Side-chain substitutions in a nanobody designed against a RusA-like resolvase

The target, a RusA-like resolvase, has the sequence: MEIDFFVPGLAAPQGSKNSYTIRNKAGKVVGVNIVEQNSKTLRPWRADVKVFAQKAMQERGQQICDDAIYLHCDFVMKRPSGTPKTRRTPPAVKKPDLDKLIRAIGDALKGTVYTEDSRIVEIRATKRIAEIGETPGVFIHVGVTDDDRVA

The starting nanobody has the sequence: QLQLQESGPGLVKPSETLSLTCTVSGGSISSSGHIYGWIRQPPGKGLEWIGHINSSGNTYYNPSLENRVTISVDTSKNQFSLKLSSVTAADTAVYYCARQDLRLLPPPGFGVRGQGTLVTVSS

Structure prediction before any mutation:
């Protein structure tokens, strides 16, 4: 199993949590609710990633696998309107954080490319600002690792 | 070692089609995890992305050019190409072919690229 594909869109981060106390009528804490901070942008983004992964699997005749997986990503962030057009594109040093962008991809590919996130044994990723005219999104390359890798 | 070389006419008349070929040596163009593309630099301006093609043949183009641009791959010749139709003087630029290898850490984006070829659009 080995595929590569591009998912256009604004990549959303995963793993930022908000906690909310749950109180009774007397004001006493009776629980804690933990929710994903970016769920409104994250859920549609993961859905798009999944759709493009399904198309790539189908185009290559690939089947979901349980093997050890590598995941390589290049995140193309939206070019800020104030970015100079006559100089080299600056590095993507603002939020969202690269590790949280990777988490969203890892979860979105579960059930389509591999059965569980724990199958991922290698991640390589970059985050960069889009060049002039380049569509924001993520380039994904994912496949089965070499069988002779030491466990 | 991987090398990219642009080839094609250096002079193109207005309204005609600009056609460039990039020959890849030292690696296979059909390998998964590699994306191939074209960028250009008009005189006195920064680099402009034209488009990319992946190993499955899926293309992604600069929206301002997408109605005039085609990128294709010829795996038998280990080449990929650019066609830009209906050119004007605004399309005069140095054109570069490029490859990104998602397996390599740096440089990301337009990692390996050719020397560039000047294409002038003039009557």
């Amino acid at each position: 199993m080995e595929i590569d594909f591009f998912v256009p869109g604004l990549a959303a981060p995963q793993g930022s949590k908000n906690s909310y106390t749950i109180r009774n009528k007397a004001g006493k804490v009776v629980g804690v609710n933990i929710v994903e901070q970016n769920s409104k942008t994250l859920r549609p983004w993961r859905a798009d990633v999944k759709v493009f992964a399904q198309k790539a699997m189908q185009e290559r005749g690939q089947q979901i696998c349980d093997d050890a997986i590598y995941l390589h990503c290049d995140f193309v962030m939206k070019r800020p309107s104030g970015t100079p057009k006559t100089r080299r594109t600056p590095p993507a040093v603002k939020k969202p954080d690269l590790d949280k962008l990777i988490r969203a991809i890892g979860d979105a590919l579960k059930g389509t490319v591999y059965t569980e996130d724990s199958r991922i044994v290698e991640i390589r990723a970059t985050k960069r600002i889009a060049e002039i005219g380049e569509t924001p999104g993520v380039f994904i390359h994912v496949g089965v690792t070499d069988d002779d890798r030491v466990a | 070692q991987l090398q990219l070389q642009e080839s094609g006419p250096g002079l193109v008349k207005p309204s005609e089609t600009l056609s460039l070929t990039c020959t890849v040596s030292g690696g296979s163009i059909s390998s998964s995890g590699h994306i191939y593309g074209w960028i250009r630099q008009p005189p006195g301006k920064g680099l402009e992305w034209i488009g990319h093609i992946n190993s499955s043949g899926n293309t992604y183009y600069n929206p301002s050019l997408e109605n005039r641009v085609t990128i294709s791959v010829d795996t038998s010749k280990n080449q990929f190409s650019l066609k830009l139709s209906s050119v004007t003087a605004a399309d005069t630029a140095v054109y570069y072919c490029a490859r990104q290898d998602l397996r390599l850490l740096p440089p990301p984006g337009f990692g390996v690229r050719g020397q560039g070829t000047l294409v002038t659009v003039s009557s």

The site centres on target strands bearing Glu2, Asp4, Phe6, His72, Asp74, Phe139 and His141, beside a helix carrying Glu59 and Arg60. The nanobody's CDR loops meet these strands, while its framework reaches target loops around Lys85 and Ile132. Numbering is sequential along each chain and follows no antibody scheme. All structures and binding effects are computed, not measured. Each variant is compared with the reference, the best design so far, beginning with the starting nanobody.

Trial 1 combines Arg103Glu and Phe110Gly in CDR3, and predicted affinity decreases. In the reference, Arg103 forms a salt bridge with target Glu2, and Phe110 rests against target Glu131. The variant cannot be placed reliably, so charge repulsion and lost packing are only possible explanations.

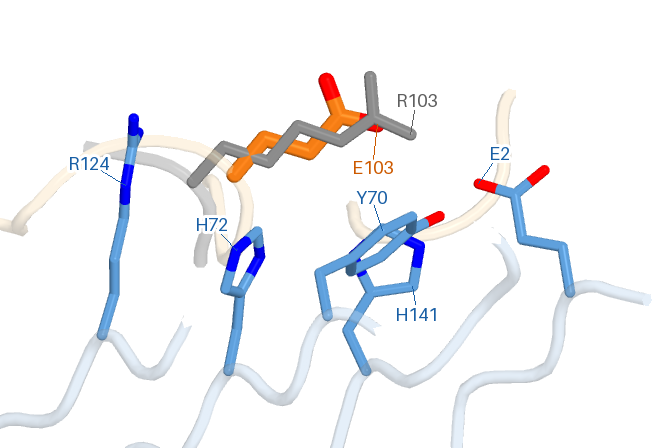
Arg103Glu near target Glu2, His72 and His141, with the old side chain gray, the new one orange and target residues blue. The close-ups each come from a single predicted structure, whose polar contacts are dashed; the text goes by what most predictions agree on, which may be fewer bonds.

In trial 2, Asn58Arg with Leu102Gln is predicted to bind far more weakly. Asn58 in CDR2 only grazes target Glu59, whereas Leu102 in CDR3 lies against target Phe139 and His141. A polar amide may suit those rings poorly, although no dependable structure emerges to show it.

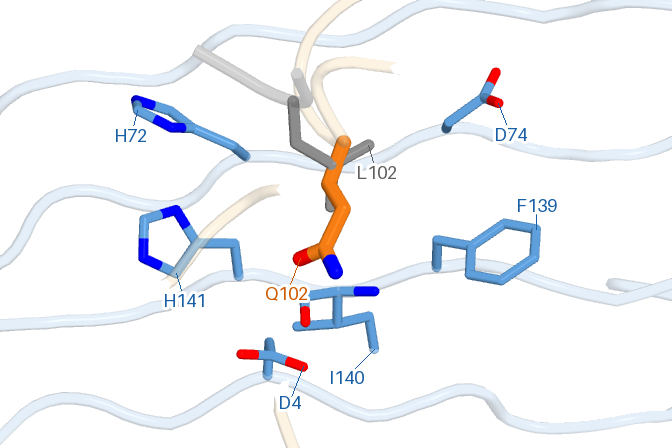
Leu102Gln near target Phe139 and His141, with the variant laid onto the earlier design's pose.

Trial 3 pairs Asn54Trp with Phe110Thr, and predicted affinity decreases sharply. Asn54 in CDR2 hydrogen-bonds to the backbone and side chain of target Asp4, an arrangement a bulky indole is unlikely to reproduce. The Phe110 ring is also removed, and the variant's binding mode is uncertain.

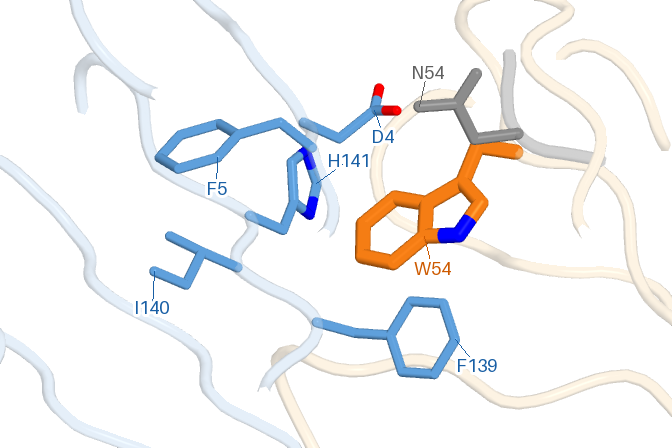
Asn54Trp beside target Asp4, Phe5 and Phe139.

Leu102Phe and Pro108Gly, in trial 4, bring a large decrease in predicted affinity. Phenylalanine may fit poorly where leucine meets target Phe139 and His141, and glycine may loosen CDR3 where proline brushes target Arg128. Without a trustworthy model of the complex, both ideas remain tentative.

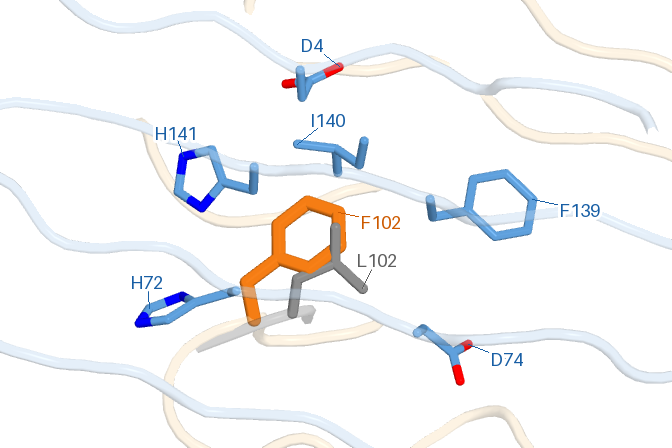
Leu102Phe beside target His72, Phe139 and His141.

Trial 5 introduces Tyr60Arg and Leu102Asn, and the variant is predicted to bind much more weakly. In the reference, binder Tyr60 in CDR2 lies against target Phe6 and hydrogen-bonds to its backbone. Both substitutions remove hydrophobic surface used in packing, which may explain why no clear binding mode is found.

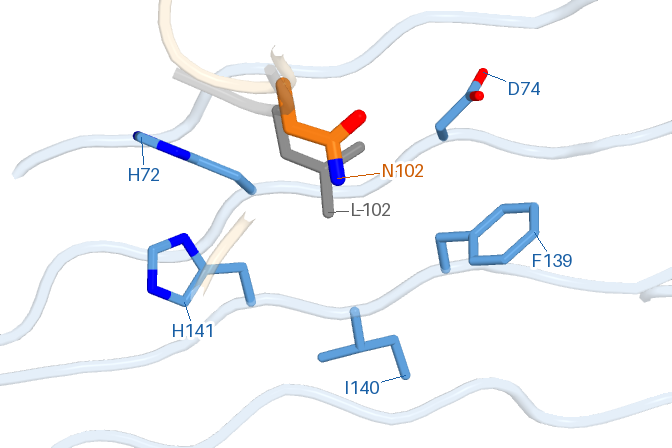
Leu102Asn near target Asp74, Phe139 and His141.

With Ser32Ile alone, in trial 6, predicted affinity increases greatly. Serine at this CDR1 position touches target Glu2 and hydrogen-bonds to Asp4, whereas isoleucine spreads across target Glu2, Ile3, Asp4 and Arg60. Even charged residues offer carbon atoms for packing, and the broader contact appears to outweigh the hydrogen bonds lost here and at binder Asn54 and Tyr60. Binder Phe110 also gains contact with target Phe139. This variant becomes the reference.

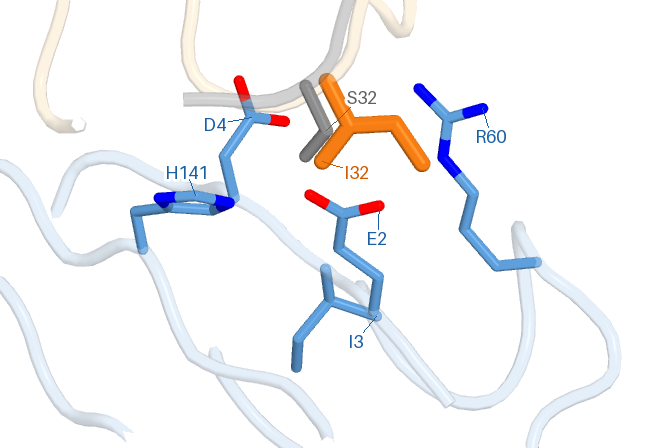
Ser32Ile among target Glu2, Ile3, Asp4 and Arg60.

Trial 7 makes Ser56Gln and Gln100Phe, and predicted affinity decreases steeply. Ser56 in CDR2 only skims the target helix, but Gln100 in CDR3 hydrogen-bonds to target Asp74. A phenyl ring cannot supply that bond, a plausible cost, though the variant's position on the target is unresolved.

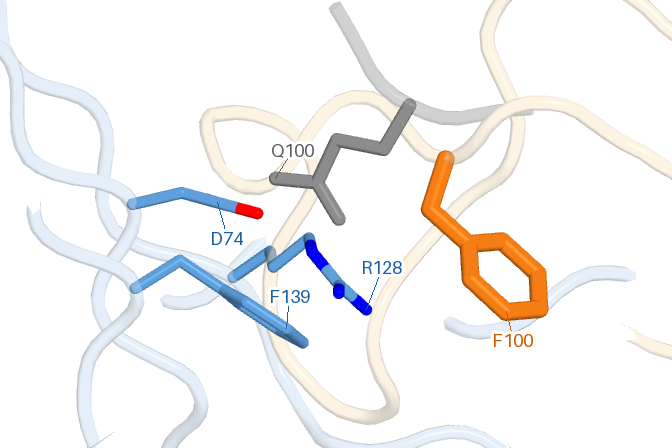
Gln100Phe near target Asp74 and Phe139, with the variant laid onto the earlier design's pose.

In trial 8, Gln100His with Pro106Gly is predicted to bind more tightly. His100 keeps the hydrogen bond to target Asp74 and adds packing against Asp74 and Phe139, suggesting that a polar ring suits this mixed acidic and aromatic patch. Gly106 gives up proline's faint contact with target Thr126, while binder Asn54 and Asn58 gain hydrogen bonds to target Asp4 and Glu59, respectively. The substitutions' effects are not separated, and both enter the reference.

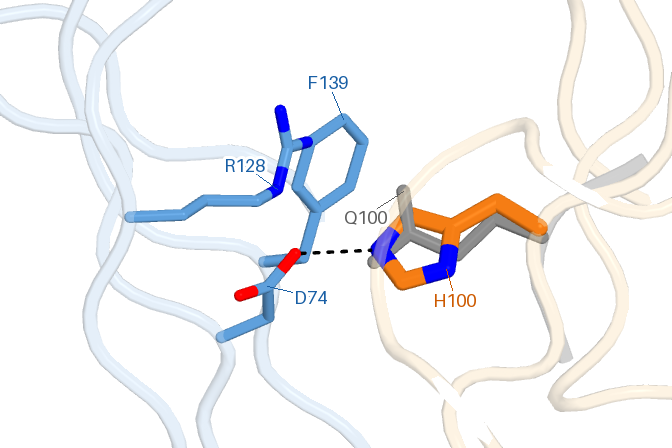
Gln100His beside target Asp74, Arg128 and Phe139.

Trial 9 tests Leu102Tyr and Phe110Gly, giving a large decrease in predicted affinity. Tyr102 meets target His72 and Asp74 in place of Phe139 and His141, and Gly110 loses the contact with target Phe139. A new hydrogen bond from the tyrosine to target His72 apparently cannot make up for the reduced aromatic packing and the losses elsewhere.

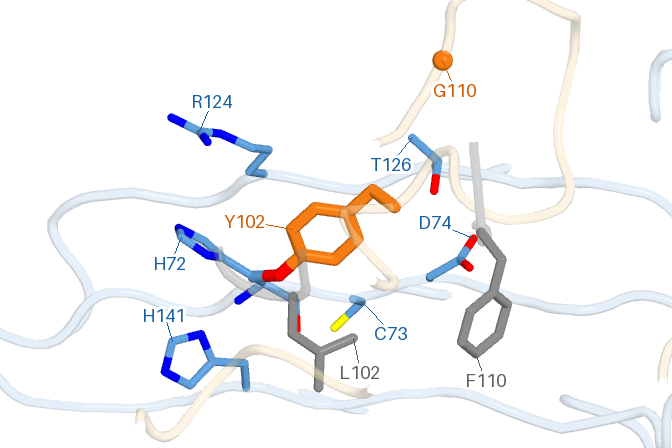
Leu102Tyr and Phe110Gly near target His72, Asp74 and His141, with the old binder laid onto the new pose.

Ser56Trp, in trial 10, is predicted to bind more weakly. Ser56 now hydrogen-bonds to target Arg60, and tryptophan trades this for packing against target Ile3, Asp4, Phe5, Ala56 and Arg60. Neighbouring binder residues Asn54 and Asn58 lose hydrogen bonds too, so the bulk probably disrupts a useful polar network.

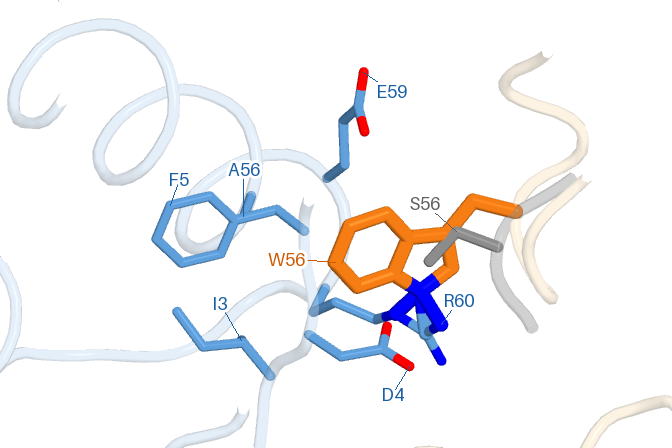
Ser56Trp among target Ile3, Asp4, Phe5, Ala56 and Arg60.

Trial 11 combines Gly33Ser and Pro108Gly, and predicted affinity decreases markedly. Position 33 in CDR1 loses its backbone hydrogen bond to target Asp4, and binder Ile32 and Asn54 also lose contacts with that residue, perhaps because there is little room for a side chain. Gly108 exchanges packing against target Thr126 and Arg128 for backbone hydrogen bonds to Arg128 and Glu131. Either substitution could be responsible.

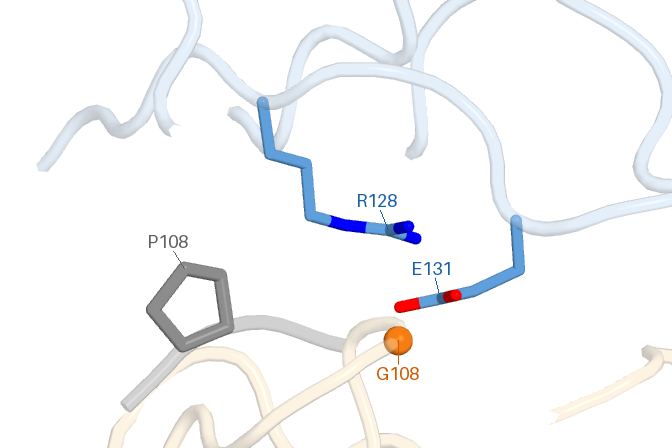
Pro108Gly near target Arg128 and Glu131, with the old binder laid onto the new pose.

In trial 12, Ile32Ser and Gly106Pro restore two starting residues, and predicted affinity decreases. Ser32 hydrogen-bonds to target Asp4 but gives up isoleucine's broad packing, and CDR2 loses hydrogen bonds. Neither residue at position 106 holds a steady target contact. Together with trial 6, this points to position 32 as the likelier cause.

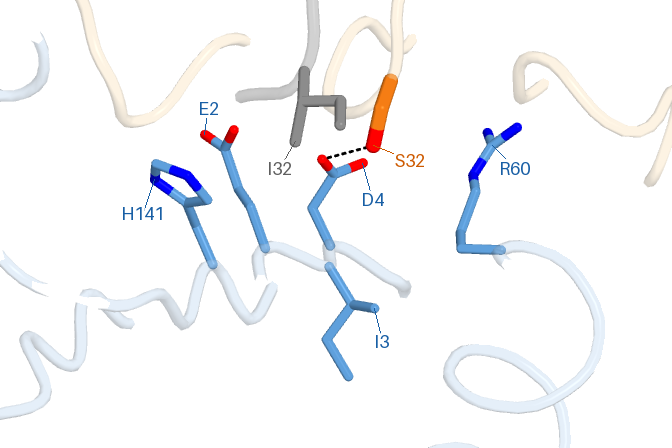
Ile32Ser among target Glu2, Ile3, Asp4 and Arg60.

Trial 13 introduces His34Gln and Leu105Asp, and the variant is predicted to bind more tightly. Position 34 in CDR1 only brushes target Asp4 before and after, while Asp105 in CDR3 touches target Arg124 less than leucine does. Binder Leu104 gains contact with target Cys73, and binder Arg103 loses its salt bridge to target Glu2 and its packing against His141. Charge attraction between Asp105 and target Arg124 is conceivable, but the contacts do not explain the gain. Both substitutions are carried forward.

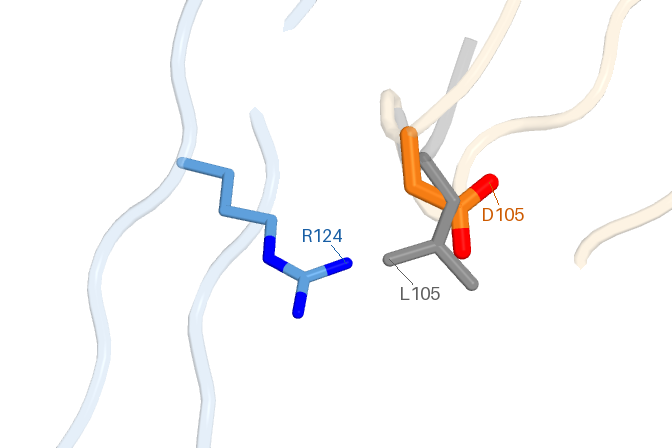
Leu105Asp beside target Arg124.

With Leu104Asn, in trial 14, predicted affinity decreases. This CDR3 leucine nestles among target His72, Cys73, Arg124 and Ala125, whereas asparagine makes only a backbone hydrogen bond to Arg124. Lost hydrophobic packing probably dominates, since the return of binder Arg103's salt bridge does not offset it.

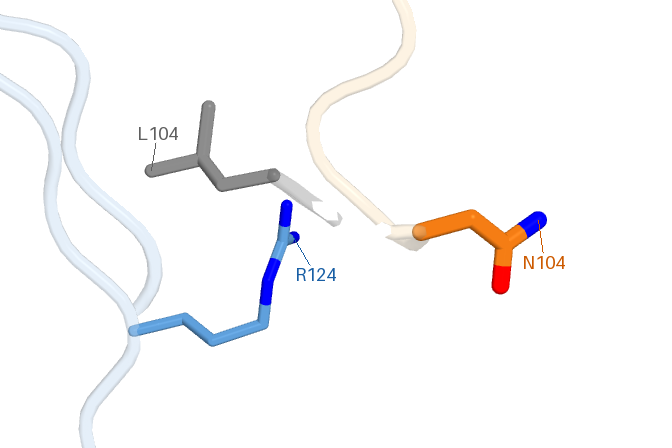
Leu104Asn near target Arg124, with the old binder laid onto the new pose.

Trial 15 pairs Arg103Gln with Gly109Ala, and the result is predicted to bind far more weakly. Gln103 retains the backbone hydrogen bond to target Arg124, while Ala109 presses against target Arg128, which glycine scarcely reaches. Binder Asn54, Tyr60 and Leu104 all lose contacts. The added methyl group may shift the binder, or the lost charge may matter near this acidic surface.

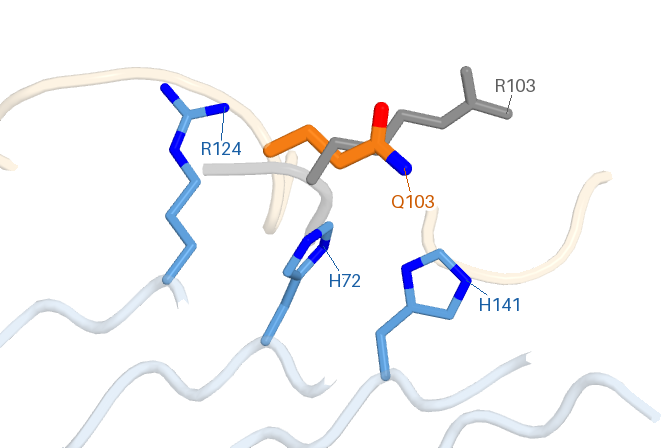
Arg103Gln near target His72, Arg124 and His141.

In trial 16, Tyr60Ser and Gly109Glu produce a large decrease in predicted affinity. Serine lacks the ring that covers target Phe6 and Pro8, and probably the reach to bond with the Phe6 backbone. Glutamate adds bulk and charge where glycine sits near target Asp74 and Arg128. The complex cannot be modelled with confidence, and either change could contribute.

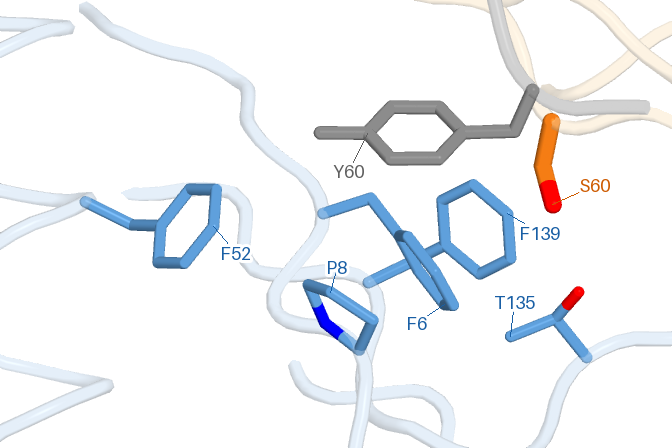
Tyr60Ser beside target Phe6 and Pro8.

The best design overall is that of trial 13, which differs from the start by Ser32Ile, His34Gln, Gln100His, Leu105Asp and Pro106Gly. It has a confidently modelled interface and is predicted to bind far more tightly than the starting nanobody.

Its sequence is: QLQLQESGPGLVKPSETLSLTCTVSGGSISSIGQIYGWIRQPPGKGLEWIGHINSSGNTYYNPSLENRVTISVDTSKNQFSLKLSSVTAADTAVYYCARHDLRLDGPPGFGVRGQGTLVTVSS

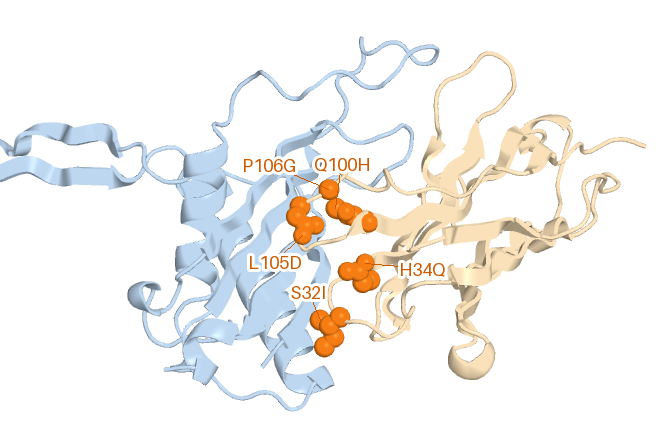
The whole final complex, with the target pale blue, the binder pale orange and side chains that differ from the start as orange spheres.

Against this target, the predictions favor well-fitted hydrophobic packing bordered by small polar residues. Single substitutions support isoleucine at binder position 32, over target Glu2 to Asp4 and Arg60; leucine at 104, between target His72 and Arg124; and serine over tryptophan at 56, where CDR2 hydrogen-bonds to target Asp4, Glu59 and Arg60. Paired substitutions suggest, less firmly, a polar ring at binder position 100 for target Asp74, binder Leu102 and Phe110 around target Phe139, and binder Tyr60 on target Phe6 and Pro8.

The predictions disfavor bulk within the CDR2 hydrogen-bond network and a polar replacement for binder Leu104. They also caution against polar or aromatic residues at binder position 102, side chains at Gly33 and Gly109, and glycine in place of Pro108, although these appear only in pairs. An added hydrogen bond or salt bridge does not improve predicted affinity here when it comes at the cost of well-fitted packing.